The target is a GCN5-related N-acetyltransferase from Exiguobacterium.

Target sequence: MNIVRQPIRQIDEIEYEHFQKYGENAYGVSAEELKGILEEMGSEQLYHAEEHSYGEDFYYDLMVDDKLVGKVLLLKLARVYQLDLMVFDAYKNKGYATEGLRLALLDSNLMDGQTVRAGIPPTSPHQQEMHQVLVQNGFEKRNGLYYLNFKKRYVVNH

Starting minibinder sequence: MKETLEEFVESLDKDPLAERVAKIVVKNFKKDKGAFFFMLSIAKKLFKSKGLDFDKFIELLEKEFFEK

Structure prediction before any mutation:
Amino acid sequence: MNIVRQPIRQIDEIEYEHFQKYGENAYGVSAEELKGILEEMGSEQLYHAEEHSYGEDFYYDLMVDDKLVGKVLLLKLARVYQLDLMVFDAYKNKGYATEGLRLALLDSNLMDGQTVRAGIPPTSPHQQEMHQVLVQNGFEKRNGLYYLNFKKRYVVNH
Amino acid sequence: MKETLEEFVESLDKDPLAERVAKIVVKNFKKDKGAFFFMLSIAKKLFKSKGLDFDKFIELLEKEFFEK
């Protein structure tokens, strides 16, 4: 598996098909709702990079044999990076979510003192699998949420 | 004067699309505060493209749902 970092949030055709099946239960928005919002935003606003380089957010395409199998999003919020992760139905149960998340966390190179937060929707059909993916990547469950903290490094010189 | 999440969202009425997206995010957090973060990436892009204060929205959102 390899990952490809995209400079902007793109929603691919296979991702739309995924939302048609799982949308409101797994992502809190229906495919119809999402499509209507994206149409009103216009393609220029969706696909145009505001900067000439990657921003503070991380948008990863998960690739296996030149196929898009899933995505990892790390969205910078006020105090945390918010994680969102999906693997499309045709590619489930192959360890791609665990590997993809590991690669994304390594590539993002998050600094000491930063935190990644994730949630698992109670209506999601993927709860048990997603729990294992997060725990295998070092997340700890606290108050119904999953946290990964990057500990500060202290250089001790004597 | 301290602004609430509800007041902030109501202030978006000049931007119906931004208000609609913000309401979806708030609705999702009310349903399960840990579960539905997908729309935040869309909200962030939309707010920044319109010059709206996404960081303030997130500050108020987290205060409402994560500070008790």
């Amino acid at each position: 598996m390899n990952i490809v970092r995209q400079p902007i949030r793109q929603i691919d055709e296979i991702e739309y098909e995924h939302f048609q099946k799982y949308g409101e239960n797994a992502y809190g928005v229906s495919a119809e709702e999402l499509k209507g919002i994206l149409e009103e935003m216009g393609s220029e606003q969706l696909y145009h990079a505001e900067e000439h380089s990657y921003g503070e957010d991380f948008y990863y395409d998960l690739m296996v044999d030149d196929k898009l199998v899933g995505k990892v999003l790390l969205l910078k919020l006020a105090r945390v990076y918010q994680l969102d992760l999906m693997v499309f139905d045709a590619y489930k149960n192959k360890g791609y979510a665990t590997e993809g998340l590991r690669l994304a966390l390594l590539d993002s190179n998050l600094m000491d003192g930063q935190t990644v937060r994730a949630g698992i929707p109670p209506t999601s059909p993927h709860q048990q699998e997603m729990h294992q993916v997060l725990v295998q990547n070092g997340f700890e469950k606290r108050n119904g949420l999953y946290y990964l903290n990057f500990k500060k490094r202290y250089v001790v010189n004597h | 004067m301290k602004e609430t999440l509800e007041e902030f969202v109501e202030s978006l009425d000049k931007d119906p699309l931004a208000e609609r997206v913000a309401k979806i995010v708030v609705k999702n957090f009310k349903k399960d505060k840990g579960a539905f973060f997908f729309m935040l990436s869309i909200a962030k892009k939309l707010f920044k493209s319109k010059g709206l204060d996404f960081d303030k929205f997130i500050e108020l959102l987290e205060k409402e749902f994560f500070e008790k």

All structures and outcomes here are computed rather than measured, and real binding may differ.

The binder's Phe38 rests against target Phe19, Tyr27, Val29 and Leu34, its Leu40 touches Leu77, and its Glu62 pairs with Arg117. With F38M, L40F and E62F, would the binder hold on more firmly? No, the predicted hold is weaker, and the starting design remains the running best. Met38 trades target Tyr27 and Val29 for Ile11 and Glu15, while Phe40 keeps Leu77. Phe62 cannot form the salt bridge, which may contribute to the loss.

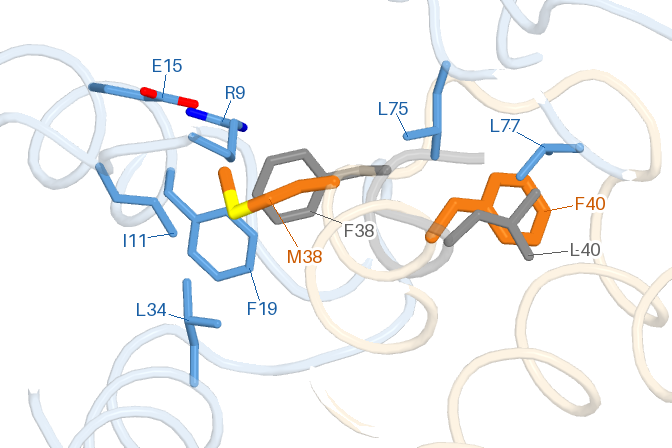
F38M and L40F near target Phe19, Leu34 and Leu77, with old side chains gray, new ones orange and target residues blue. Each close-up shows one of several predicted models, with close polar atoms joined by dashes; the text goes by what most predictions agree on, which may be fewer bonds.

Binder Lys27 has no lasting partner, and Asp32 touches target Pro122. True or false: K27R with D32G would boost affinity? True, predicted affinity rises, and both mutations are carried forward. Arg27 forms a salt bridge with target Glu33 and hydrogen-bonds to the Gly28 backbone, while Gly32 gives up Pro122. Arginine's broad guanidinium group plausibly helps by serving both partners, though the glycine may also matter.

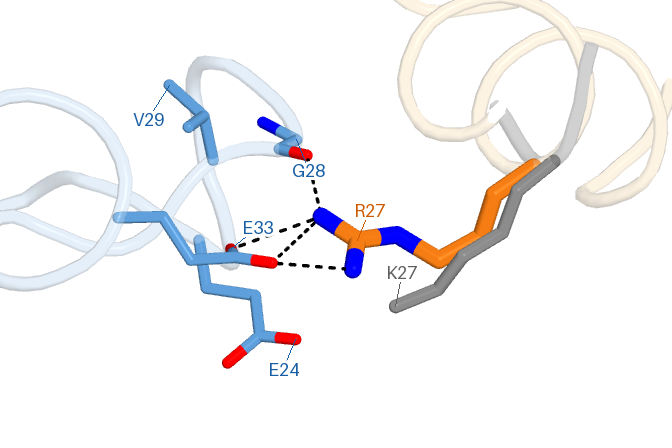
K27R beside target Gly28, Val29 and Glu33.

Binder Phe37 meets target Gln82, Gly119 and Leu145; Phe38 occupies the pocket around Phe19 and Tyr27; and Phe66 lies against Arg117 and Leu145. Do F37V, F38T and F66Y tighten or loosen the modelled complex? They tighten it, giving a new running best. Val37 settles among target Leu73, Leu75, Gln82, Leu83 and Asp84, Thr38 hydrogen-bonds to Arg9, and Tyr66 keeps the same neighbours. Smaller side chains may seat this end of the binder's third helix better against the target's strands.

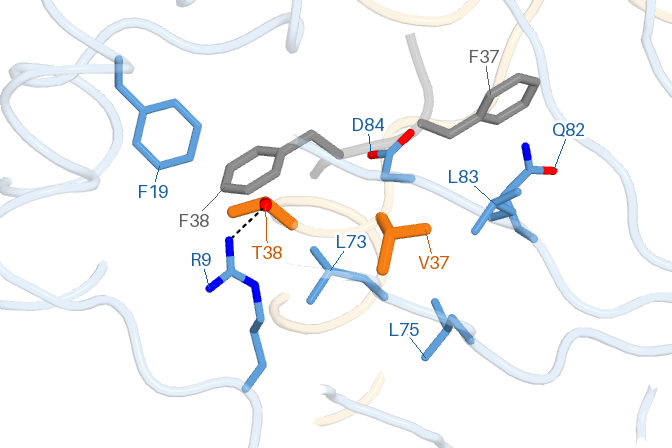
F37V and F38T among target Arg9, Leu73, Leu75 and Asp84.

Binder Lys31 grazes target Pro122, Val37 sits on the strands, and Glu67 pairs with Arg79. Do K31D, V37F and E67Y bring stronger binding than the running best? No, predicted binding weakens, and the mutant is dropped. Phe37 reaches target Tyr59 and Leu74 but leaves Gln82 and Leu83, and Tyr67 swaps the salt bridge for a hydrogen bond to Arg117. Either the bulk or the lost charge pair could be responsible.

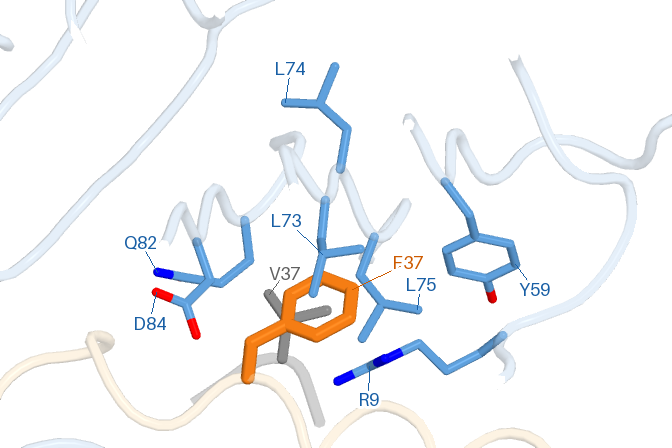
V37F near target Tyr59, Leu73, Leu74 and Gln82.

Binder Thr38 hydrogen-bonds to target Arg9 and touches Ile11 and Leu34, whereas Lys63 has no regular contact. Does the T38V, K63E mutant gain or lose affinity? Neither; computed affinity is about level, so the running best stands. Val38 touches target Arg9 and Ile11, and its backbone bonds to Asp84, while Glu63 stays free. Valine resembles threonine in shape, suggesting that size counts for more here than the hydroxyl.

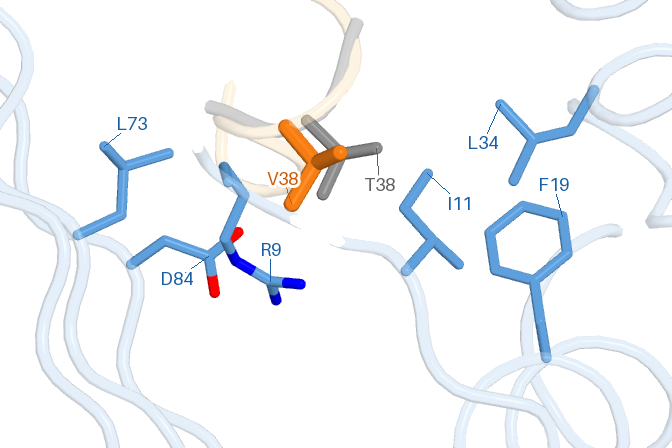
T38V with target Arg9, Ile11 and Asp84.

Binder Lys31 brushes target Pro122, Ser41 touches Arg9 and Leu75, and Tyr66 leans on Arg117 and Leu145. Would K31H, S41T and Y66I give a firmer grip? No, the modelled grip slackens, and none is kept. His31 loses contact, Thr41 leaves target Leu75, and Ile66 exchanges Leu145 for Arg79 and Val80. The binder shifts and its Lys44 loses the bridge to target Glu56, so the cost may be spread across the interface.

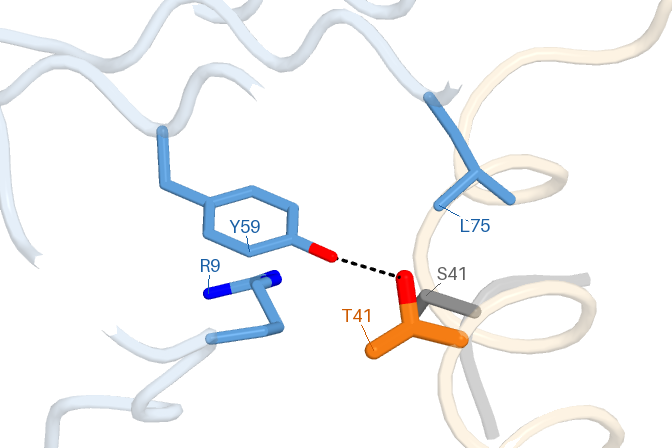
S41T near target Arg9, Tyr59 and Leu75.

Ala35, in a binder loop, touches target Gln82, while Thr38 bonds to Arg9. True or false: A35L with T38V would raise affinity? False; predicted affinity falls, and the pair is discarded. Leu35 extends to target Gly119 and Leu145, and Val38 now meets Phe19 and Leu34 without the Arg9 bond. Since Val38 is tolerated alongside K63E, suspicion falls on the larger leucine or on the combination.

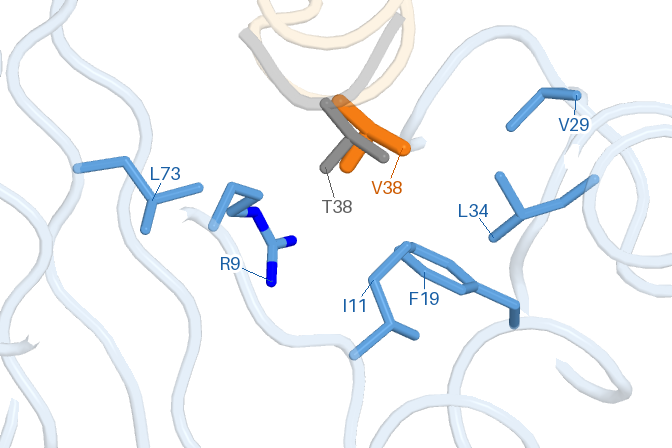
T38V near target Arg9, Phe19 and Leu34.

Binder Phe36 contacts target Tyr27 and Pro121, Val37 lies on the strands, and Tyr66 meets Arg117 and Leu145. In the model, do F36N, V37F and Y66F tighten or loosen the complex? They loosen it and are set aside. Asn36 hydrogen-bonds to the target's Tyr27 backbone, Phe66 keeps its partners, and Phe37 again abandons Gln82 and Leu83. A ring at binder position 37 looks unfavorable, although it is not tested alone.

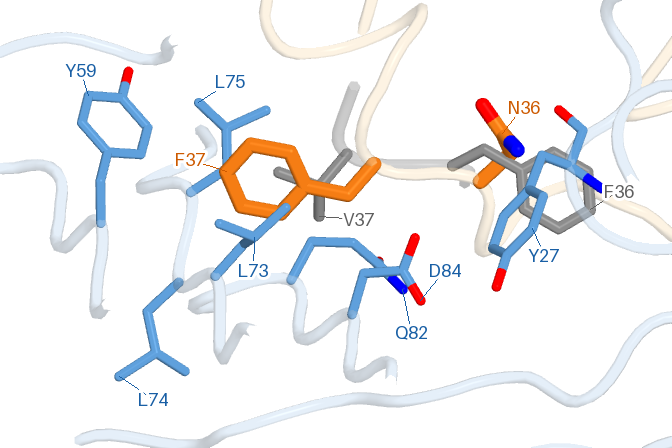
V37F and F36N with target Tyr27, Tyr59, Leu73 and Gln82.

F36S alone removes the binder ring that touches target Tyr27 and Pro121. Does it bring about stronger binding? No, expected binding roughly matches the running best, which keeps Phe36. Ser36 makes a hydrogen bond to the backbone of target Tyr27, perhaps compensating for the lost nonpolar contact.

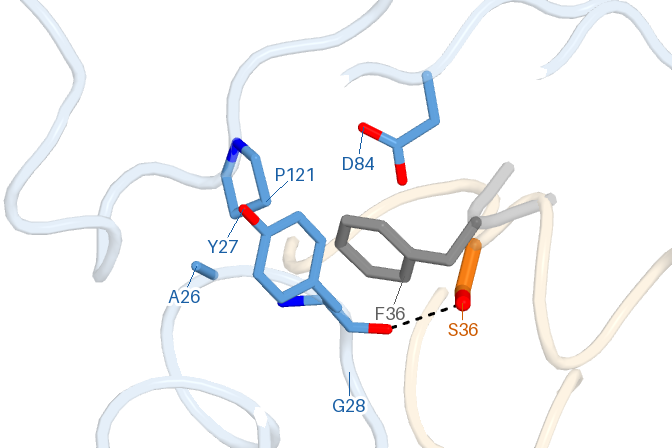
F36S beside target Tyr27 and Pro121.

Binder Leu17 lies against target Glu40 and Met41, and Lys31 skims Pro122. Binder Lys44 forms salt bridges with target Glu56 and Asp57, touches Leu75 and bonds to the Lys76 backbone. Does the L17K, K31R, K44Y mutant gain or lose affinity? It loses a great deal of predicted affinity and is rejected. The binder shifts, with Tyr44 touching only target His52, Lys17 keeping only Glu40, and Arg31 finding no partner. Tyrosine cannot replace lysine's charge at the acidic loop, probably a major cost, though the other mutations may share the blame.

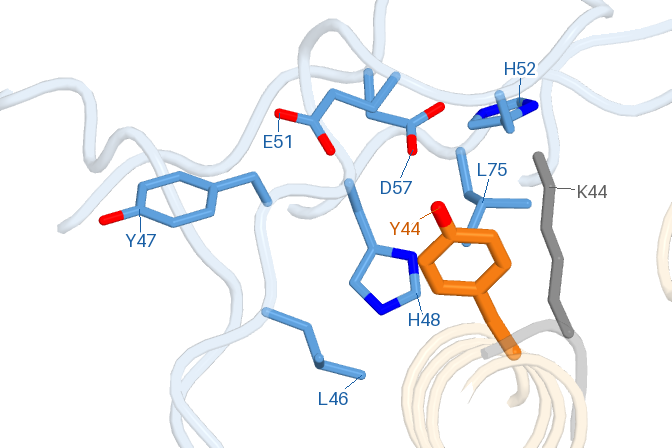
K44Y near target His52, Asp57 and Leu75.

Binder Thr38 fits beside target Arg9, Ile11 and Leu34. With T38W, would the binder hold on more firmly? No, less firmly in the prediction, so threonine stays. Trp38 spreads across target Arg9, Phe19, Tyr27, Leu73, Leu85 and Met86 and hydrogen-bonds to Asp84, while binder Ser41 loses target Arg9. Wider contact does not pay here, possibly because the indole crowds the site and forfeits the Arg9 hydrogen bond.

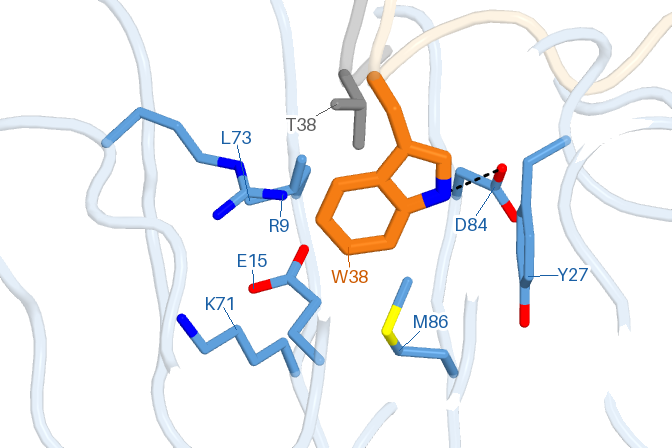
T38W among target Arg9, Tyr27, Asp84 and Met86.

Binder Val37 rests on the strands around target Leu73 and Gln82, and Thr38 bonds to Arg9. True or false: restoring both starting rings with V37F and T38F would boost affinity? False; computed affinity goes down, and the smaller pair is retained. Phe37 touches only target Gln82 and Gly119, and Phe38 returns to the Phe19 pocket without bonding to Arg9. Because binder Tyr66 is unchanged, this isolates a benefit from Val37 and Thr38 together, presumably through better fit.

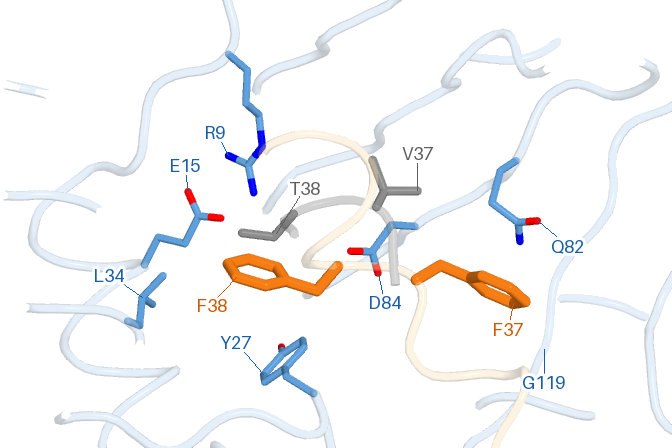
V37F and T38F with target Arg9, Tyr27, Gln82 and Gly119.

Binder Arg20 and Glu62 form salt bridges with target Glu40 and Arg117, respectively. Do R20L and E62W tighten or loosen the complex? Neither; the modelled complex is about as tight, and they are not adopted. Leu20 just grazes target Ile37, while Trp62 covers Arg117 and Leu145, and binder Tyr66 loses its Arg117 contact. Either these bridges contribute little or the tryptophan's broad face makes up for them.

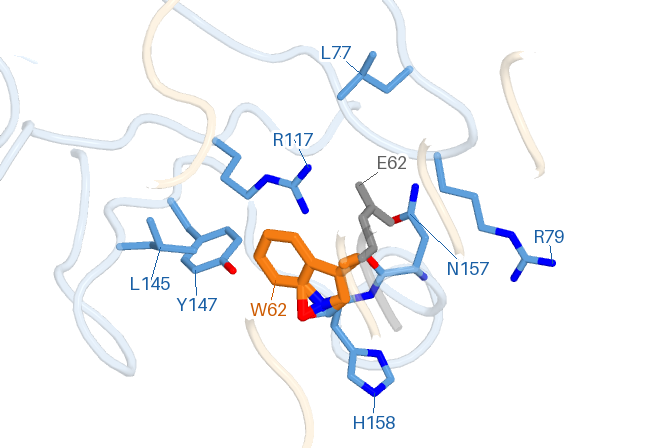
E62W near target Arg117 and Leu145.

Binder Ala35 touches target Gln82, and Lys50 pairs with target Glu44. Do A35E and K50I bring stronger binding? No, predicted binding is much the same, leaving the running best in place. Glu35 meets target Gly119, and Ile50 has no lasting contact. The lost salt bridge may be worth little, as is common for charge pairs exposed to water.

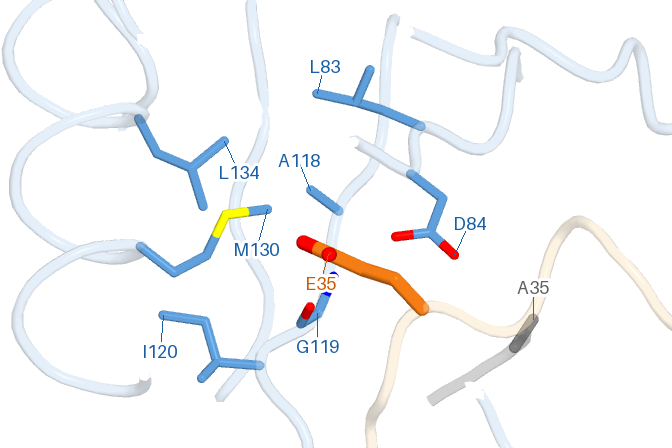
A35E near target Asp84 and Gly119, with the old binder laid onto the new pose.

Phe54, in the binder's fourth helix, leans on target Leu77. Does the F54L mutant gain or lose affinity? It gains predicted affinity and becomes the running best. Leu54 makes no consistent target contact, so its own interactions do not explain the gain. Elsewhere, binder Lys33 picks up target Gly119, Ile120 and Leu145, while a few contacts lapse, including binder Asn28's bond to target Gly28. The smaller side chain may let the binder settle differently.

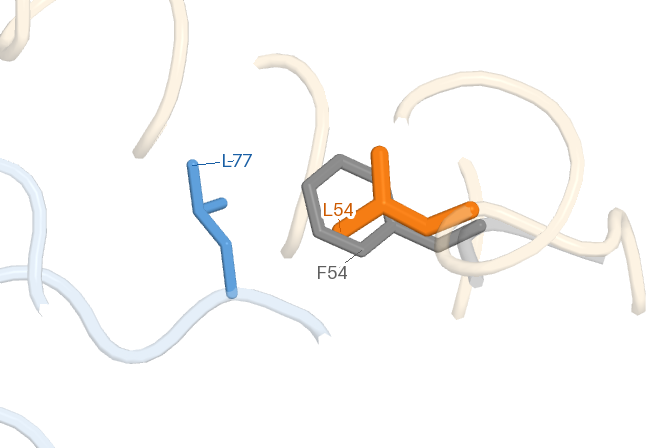
F54L beside target Leu77.

The backbone of binder Gly34 hydrogen-bonds to target Gln82, Phe36 now nestles against Phe19, Tyr27 and Val29, and Glu59 is unengaged. Would G34P, F36S and E59D make the hold firmer? No, the computed hold weakens, and none is carried forward. Pro34 touches target Gly119 and Pro121, Ser36 bonds to the Tyr27 backbone, and Asp59 pairs with Arg79. Proline restricts the loop and loses the Gln82 bond, a plausible cause. F36S, harmless earlier, might also cost more now that the ring has different neighbours.

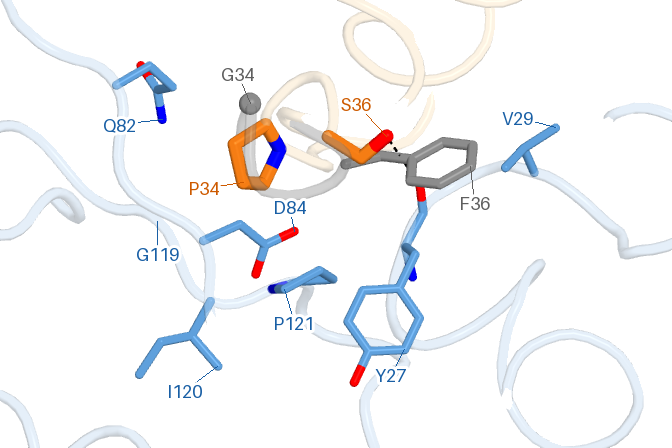
G34P and F36S near target Tyr27, Gln82, Gly119 and Pro121.

The best design overall carries K27R, D32G, F37V, F38T, F54L and F66Y. It is predicted to bind far better than the start, with a confidently modelled interface.

Final sequence: MKETLEEFVESLDKDPLAERVAKIVVRNFKKGKGAFVTMLSIAKKLFKSKGLDLDKFIELLEKEFYEK

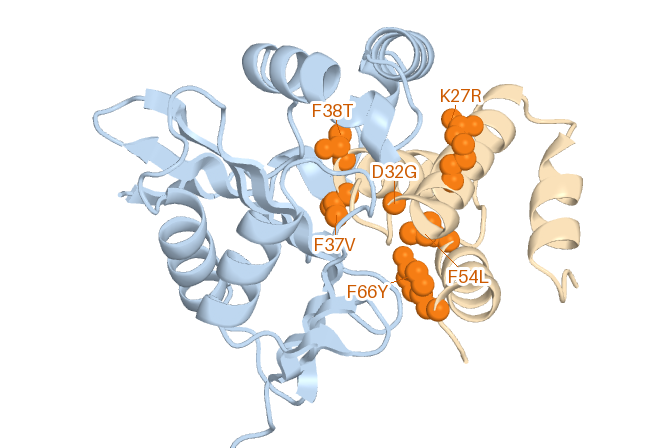
The final complex, with the target pale blue, the binder pale orange and side chains that differ from the start as orange spheres.

The predictions favor small, branched side chains at binder positions 37 and 38: valine against the target's strands, and threonine or a similar shape beside target Arg9. They favor positive charge at binder position 44, where lysine meets target Glu56 and Asp57, and at 27, where arginine, introduced with Gly32, reaches target Glu33 and Gly28. Leucine is preferred to phenylalanine at binder position 54, apparently indirectly. Around these, binder Leu17, Val21, Met39, Ile42 and Leu46 cover the target helix bearing Ile37 and Met41, while binder Glu62 and Tyr66 engage target Arg117.

The model disfavors aromatic bulk at binder positions 37 and 38. On evidence from combined mutations only, it also argues against replacing binder Lys44, or placing proline at 34 or leucine at 35. A side chain that fits tends to fare better here than one that simply touches more of the target.